# Fitting a nanobody to a PAAR domain

A phenylalanine on one of the target's strands stood out in this site, with its aromatic ring met by both an isoleucine and an arginine from the binder. The target was a PAAR domain-containing protein from Oxalobacteraceae, possibly a single domain of it, and the binder was a nanobody. All structures and binding outcomes here were computed, with no experiment behind them.

The target: MKHQGRGVIRLGDKTDHGGTVSSASSSTTVMGVTAALAGDMTVCPKCKGSFPIQADGAGARHQGQPYAYDGDKTACGAKLITSL

The starting nanobody: QVQLQESGGGLVQPGSSLRLSCAASGFTFEDYNMHWVRQAPGKGPEWVSIIRPGDDRTNYATSVKGRFSISRDNPSKTLYLQMNSLRPEDSAVYYCARDIYGERIPGGGILERFYRGQGTQVTVSS

The predicted pose of the binder on its target:
């Protein structure tokens, strides 16, 4: 599942701060892993905390909430990196 | 033991302001990110705001930015949410939430990523 060539973010995907997506609130699985939405959490070792995904909303939505895609940011400024 | 107790909710008219408070104990309050998370009836939880330790940097959900302000008082171990220009869609139970970074993370949704209190009800209606 992609949006304009950007793969969707899933539970366990990484950030460019060395962080990890720690929640995925959709009911959608992509190759066996649950896709994450805006507002789902990441854990960030650089910023030492949990920070929500702040997706731009340009792609598909799950019950009104945008999916997160490669390159979307978190509240600490980290960039999400798809594993797809 | 981490304890969080929210207060300050109520029934107000659209356009009103409310200030929520959260009394914290059982941890070194000033060392943790603190959050507000809300849940409206029949909806999933929605993250609202964060305040970081040290320089108290803040961030907000787009739905509340410019209307809500998070702050804290470290000596009294109290977190606040000032809510201005309230709208009916702000009606929810509001939870004060401590970050669980560095602890075992359970599976599941957004609320399961925090220690939180029982919540305080905010109802915005005419």
């Amino acid at each position: 599942m992609k949006h304009q060539g950007r793969g969707v973010i899933r539970l366990g995907d990484k950030t460019d701060h060395g962080g990890t997506v720690s929640s995925a609130s959709s009911s959608t699985t992509v190759m066996g892993v649950t896709a994450a939405l805006a507002g789902d959490m990441t854990v960030c070792p650089k910023c030492k905390g949990s920070f929500p995904i702040q997706a731009d909303g340009a792609g598909a939505r799950h019950q009104g909430q945008p999916y997160a895609y490669d390159g979307d940011k978190t509240a600490c400024g980290a960039k999400l990196i798809t594993s797809l | 033991q981490v304890q969080l107790q929210e207060s300050g909710g109520g029934l107000v008219q659209p356009g009103s302001s409310l200030r929520l408070s959260c009394a914290a104990s059982g941890f070194t309050f000033e060392d943790y990110n603190m959050h507000w998370v809300r849940q409206a009836p029949g909806k999933g939880p929605e993250w609202v705001s964060i305040i970081r330790p040290g320089d108290d940097r803040t961030n907000y959900a787009t739905s509340v930015k410019g209307r809500f302000s998070i702050s804290r008082d470290n000596p009294s171990k109290t977190l606040y949410l000032q809510m201005n220009s309230l709208r009916p869609e702000d009606s929810a139970v509001y939870y004060c939430a401590r970050d669980i970074y560095g602890e075992r993370i359970p599976g599941g949704g957004i609320l399961e990523r925090f220690y939180r209190g029982q919540g305080t009800q905010v109802t915005v209606s005419s």

Residues were numbered sequentially along each chain, without an antibody numbering scheme. That phenylalanine was target F51, and its partners were I50 and R52 in the binder's CDR2 loop. Each variant was made from the best design so far, which we'll call the parent.

## I to G at position 100, R to K at position 113

We begin in CDR3, where I to G at position 100 and R to K at position 113 together left predicted affinity about the same. Neither residue at position 100 made steady contact with the target. R113 had hydrogen-bonded to the backbone of target S22 and rested against M41, whereas lysine only grazed S22 and S50. Binder R52 also lost contact with target C76. The contacts did not explain why these losses were tolerated, and the parent was kept.

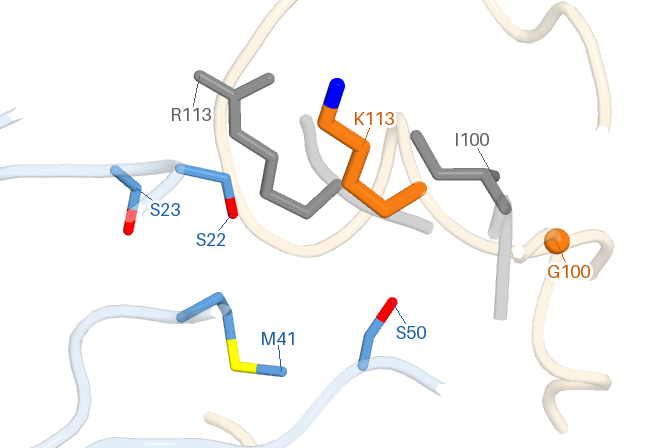
Positions 100 (I to G) and 113 (R to K), with old side chains gray, new ones orange, and target S22, S23, M41 and S50 blue. In every panel, a dashed line is a polar contact in that particular model; the text follows the consensus of the predictions, so the two can differ.

## N to G at position 33, D to P at position 99

With N to G at position 33 and D to P at position 99, the modelled interaction got much weaker. N33, in CDR1, had brushed the target strand from K48 to F51. D99, in CDR3, had lain against target G49 and S50, hydrogen-bonding to both the backbone and side chain of S50. The variant could not be placed reliably. Proline's inability to make those bonds may have mattered, but either replacement could have been responsible.

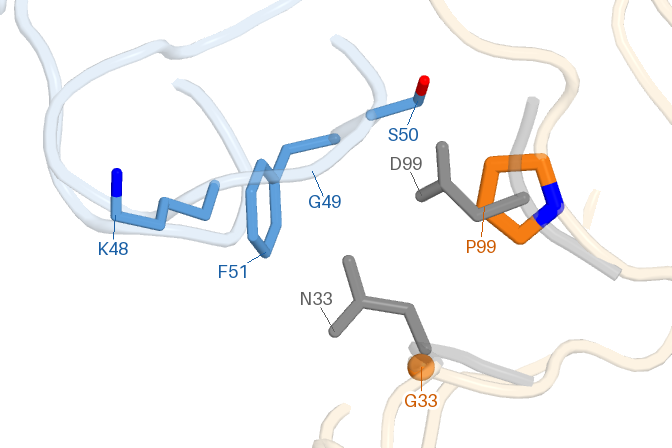
Positions 33 (N to G) and 99 (D to P), overlaid on the parent's pose, with target K48 to F51.

## R to Y at position 52

The variant with R to Y at position 52 was predicted to bind more weakly. Arginine had pressed against target F51 and C76 and hydrogen-bonded to the backbone of A75. With tyrosine, the binding arrangement was uncertain. An aromatic ring can pair with phenylalanine, but perhaps this one could not follow the path of the flexible arginine.

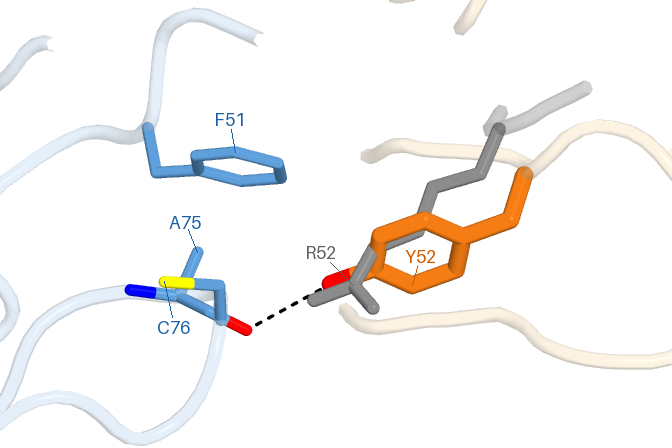
R to Y at position 52, with target F51, A75 and C76.

## N to D at position 33

N to D at position 33 sharply decreased predicted affinity. Asparagine had only skimmed target K48 to F51, yet aspartate left no dependable model of the complex. The two are nearly the same shape, but aspartate carries a negative charge and lacks the hydrogen-bond donor, which may have suited the nearby target backbone poorly.

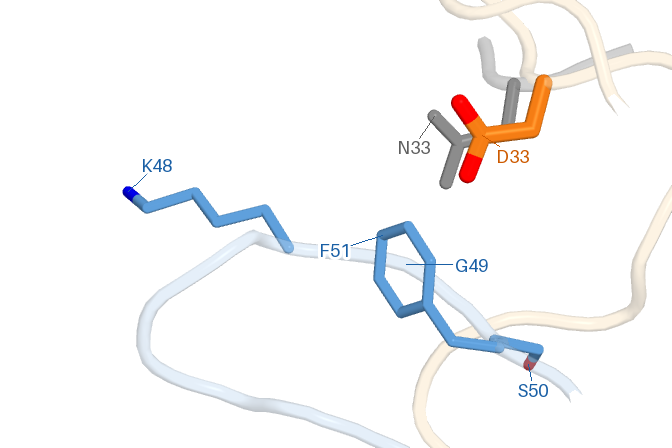
N to D at position 33, with target K48, G49, S50 and F51.

## N to D at position 33, G to Y at position 109

Pairing N to D at position 33 with G to Y at position 109 gave a variant expected to be a far weaker binder. G109, in CDR3, had made no lasting target contact, and the new contacts could not be trusted. Aspartate alone had already caused a large loss, so this said little about tyrosine, except that it offered no rescue.

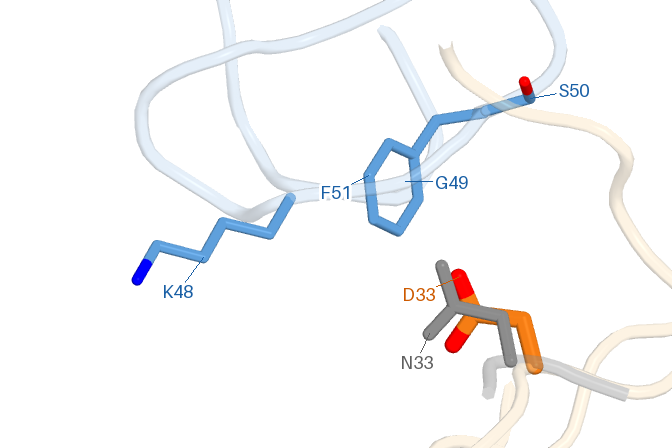
N to D at position 33, beside target K48 to F51.

## N to T at position 33

N to T at position 33 was far inferior by the score. Asparagine's light contact with the target strand gave way to an unresolved complex. Because threonine is neutral, charge could not explain every loss here. Its short, branched side chain may have fitted badly or failed to offer a donor far enough out.

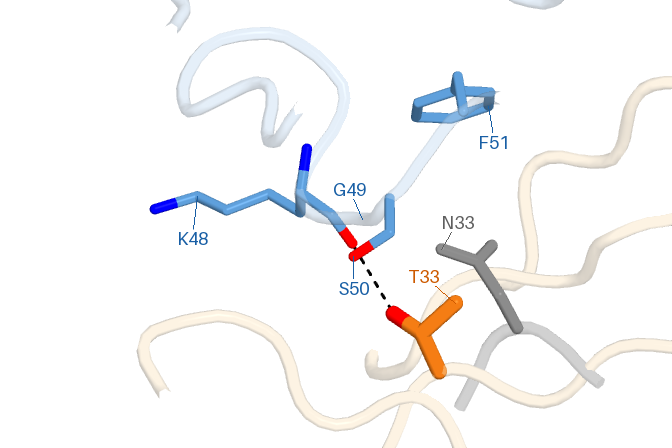
N to T at position 33, with target K48 to F51.

## D to F at position 99

After D to F at position 99, the nanobody was predicted to bind much more weakly. Aspartate's hydrogen bonds to target S50 were impossible for phenylalanine, and no convincing placement emerged. A bulky, nonpolar ring was probably a poor partner for the polar groups of this strand.

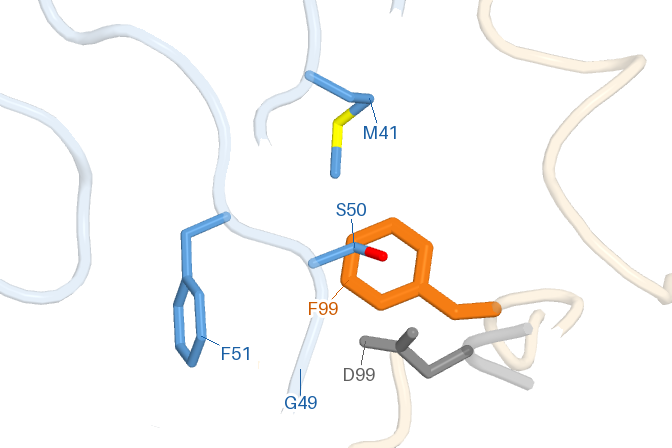
D to F at position 99, overlaid on the parent's pose, with target M41, G49, S50 and F51.

## I to F at position 105

The modelled interaction was essentially unchanged by I to F at position 105. This CDR3 isoleucine had only grazed target S22 and V43, and phenylalanine found no steady partner. There was apparently little to lose, and the replacement was not retained.

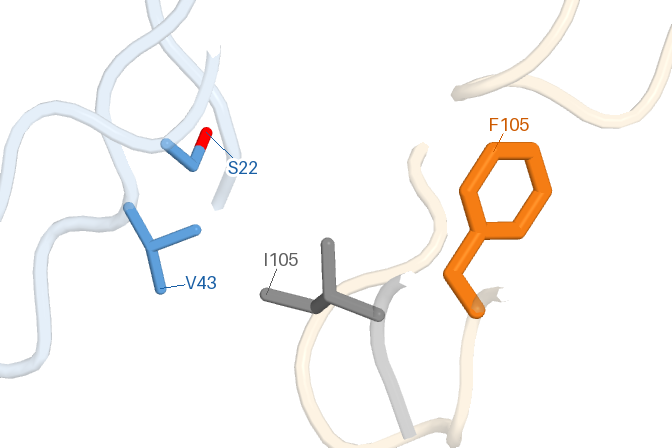
I to F at position 105, with target S22 and V43.

## N to P at position 59, D to N at position 99

Predicted affinity decreased steeply with N to P at position 59 and D to N at position 99. N59, in CDR2, had hydrogen-bonded to target Q54 and rested on A75, while D99 had engaged target S50. The variant's placement was unreliable. Proline may have distorted the binder's backbone, or the neutral amide may have been a poorer partner for S50, but the effects were not separated.

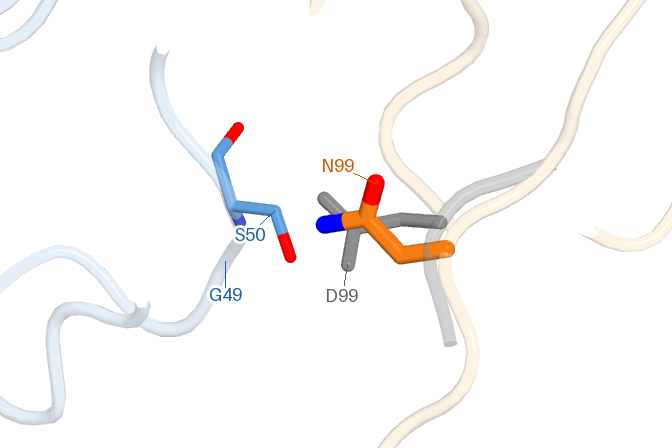
D to N at position 99, overlaid on the parent's pose, with target G49 and S50.

## Y to S at position 101

Y to S at position 101 made the modelled interaction far weaker. This CDR3 tyrosine had spread across target V43, C44, P45, K48 and G49. Serine yielded no credible complex, presumably because it kept a hydroxyl but gave up the ring that covered this surface.

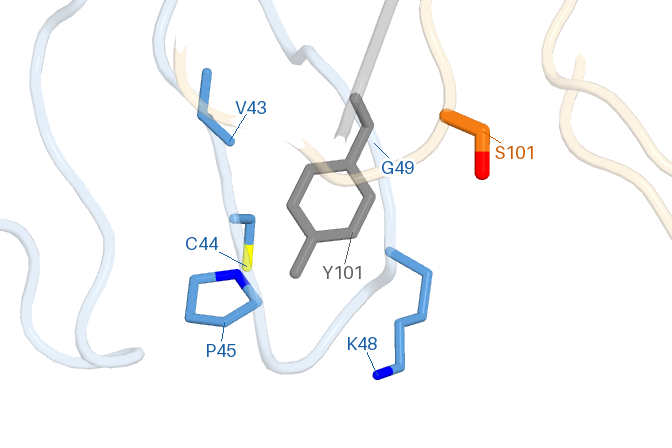
Y to S at position 101, with target V43, C44, P45, K48 and G49.

## Y to H at position 101

With Y to H at position 101, the variant was expected to be a much weaker binder. No well-defined contacts took the place of tyrosine's broad packing. Histidine is aromatic too, but smaller and more polar, which suggested that this patch needed more of tyrosine's size and hydrophobic surface.

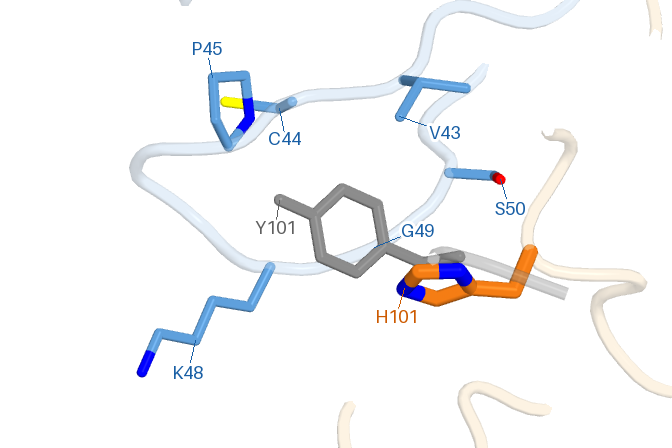
Y to H at position 101, with target V43 to P45 and K48 to S50.

## N to Q at position 59, Y to R at position 101

Together, N to Q at position 59 and Y to R at position 101 were greatly inferior by the score. The complex was too uncertain to interpret. Glutamine's extra length may have upset the bond to target Q54, while arginine brought charge to the largely nonpolar patch around V43. The other replacements of binder Y101 suggested that losing tyrosine could have been enough. The starting design was still the parent.

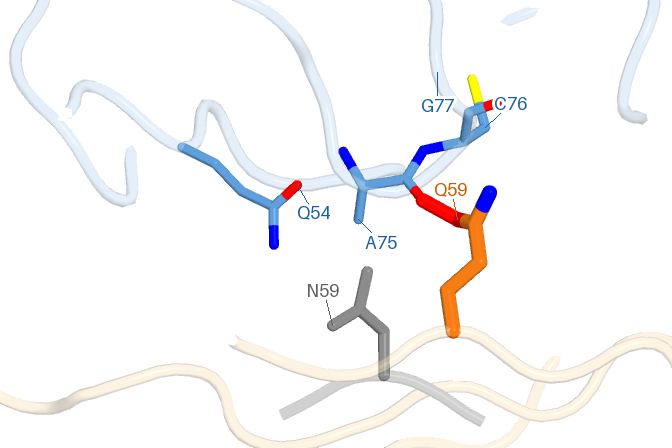
N to Q at position 59, with target Q54, A75, C76 and G77.

## N to V at position 59

Predicted affinity held about level after N to V at position 59. Valine kept the contact with target A75 but could not hydrogen-bond to Q54. Binder R52 also lost its bond to the backbone of target A75 and its contact with C76. Those interactions seemed dispensable here, although the variant did not displace the parent.

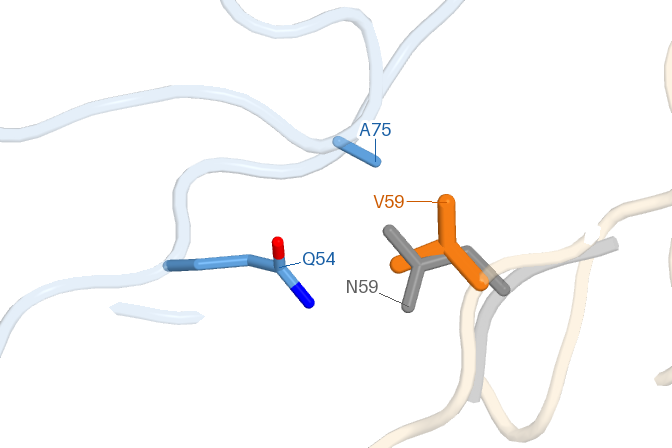
N to V at position 59, with target Q54 and A75.

## G to T at position 108

The variant with G to T at position 108 was predicted to bind much more tightly. This CDR3 glycine had only skimmed target S23 and A24. Threonine settled against target L11, and its backbone hydrogen-bonded to that of A24. Elsewhere, binder N33 gained a bond to the backbone of target S50, and binder R113 gained packing against target S22 and S23. Threonine offers more surface and less backbone freedom than glycine, so it may have steadied the loop against the target. This variant became the parent.

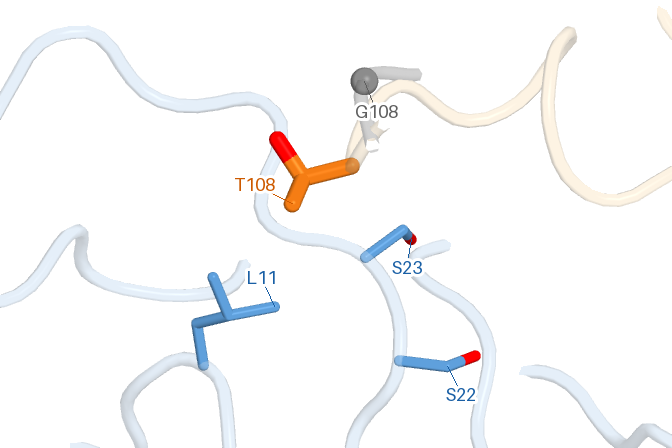
G to T at position 108, with target L11, S22 and S23.

## R to H at position 113

R to H at position 113 increased predicted affinity. In this parent, arginine had lain against target S22, S23 and M41. Histidine kept those contacts and added a hydrogen bond to S22, perhaps because its compact ring positioned a nitrogen well.

Other contacts shifted too. Binder Y101 traded target P45 for C44, while binder N33 and T108 lost their bonds to the target backbone, so the gain could not be assigned to a single bond. H113 was carried forward with T108.

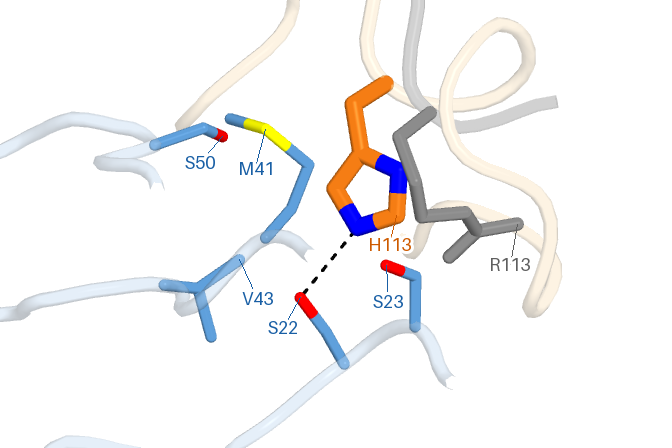
R to H at position 113, with target S22, S23, M41, V43 and S50.

## N to H at position 33, E to D at position 112

With N to H at position 33 and E to D at position 112, the modelled interaction got stronger. N33 had rested on target F51 in this parent. Histidine preserved that contact and added a hydrogen bond to the backbone of target K48, although binder R52 lost contact with target C76. Neither residue at position 112, in CDR3, touched the target steadily.

Histidine, like asparagine, can offer a nitrogen donor, which the aspartate and threonine side chains lack. That was a plausible explanation, but neither replacement was tested alone, and the parent had changed since those earlier variants. Both replacements entered the new parent.

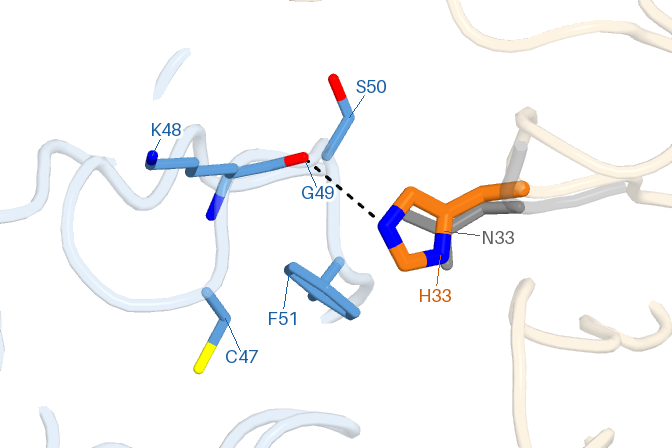
N to H at position 33, with target C47 to F51.

## T to S at position 108

T to S at position 108 made little difference to predicted affinity. Both residues lay against target L11 and made the backbone hydrogen bond to A24, which had reappeared in the parent. Threonine's methyl group therefore seemed unnecessary for those contacts. Binder H33 lost its bond to target K48 in the variant, and the parent was kept.

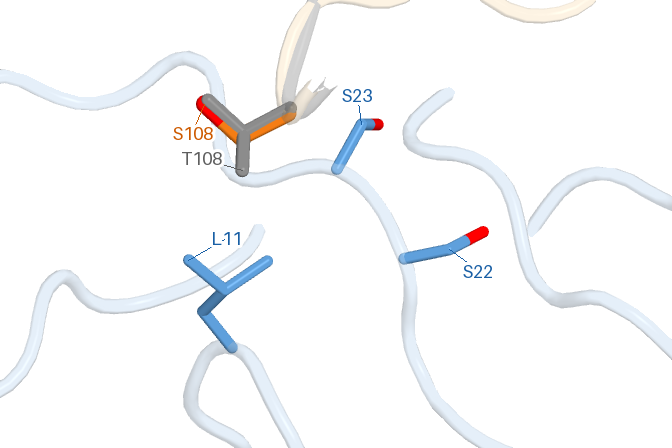
T to S at position 108, with target L11, S22 and S23.

## What this target wanted from a binder

The best design combined N to H at position 33, G to T at position 108, E to D at position 112 and R to H at position 113. It was predicted to bind far more tightly than the starting nanobody, with a confidently modelled interface.

Its sequence: QVQLQESGGGLVQPGSSLRLSCAASGFTFEDYHMHWVRQAPGKGPEWVSIIRPGDDRTNYATSVKGRFSISRDNPSKTLYLQMNSLRPEDSAVYYCARDIYGERIPGTGILDHFYRGQGTQVTVSS

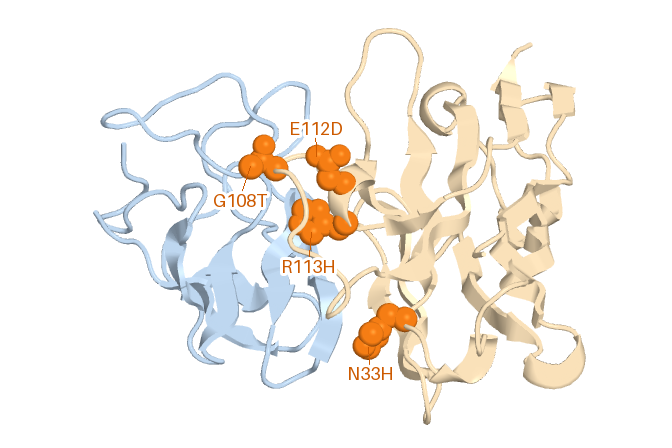
The whole final complex, with the target pale blue, the binder pale orange and side chains that differ from the start as orange spheres.

The predictions favored a binder that met the target strand from K48 to F51 with both hydrogen bonds and packing. That meant a small, acidic acceptor at binder position 99 for target S50, and tyrosine's broad ring at position 101 for the patch around target V43. Binder H33, I50 and R52 gathered around target F51, with position 33 apparently suited to a side chain that could also donate a bond to the backbone.

On the neighboring surface, the models favored threonine or serine at binder position 108, against target L11 and A24, and histidine at position 113, against target S22 and M41. Binder I110 and F114 added hydrophobic contact with that methionine. From the framework, E46, W47 and Y60 met target Q65, P52 and Q54 respectively. None of these supporting residues was varied.

Binder positions 59, 100 and 105 each tolerated a replacement without predicted gain. The predictions argued against aspartate or threonine at position 33, tyrosine at 52, a bulky nonpolar ring at 99 and smaller side chains at 101.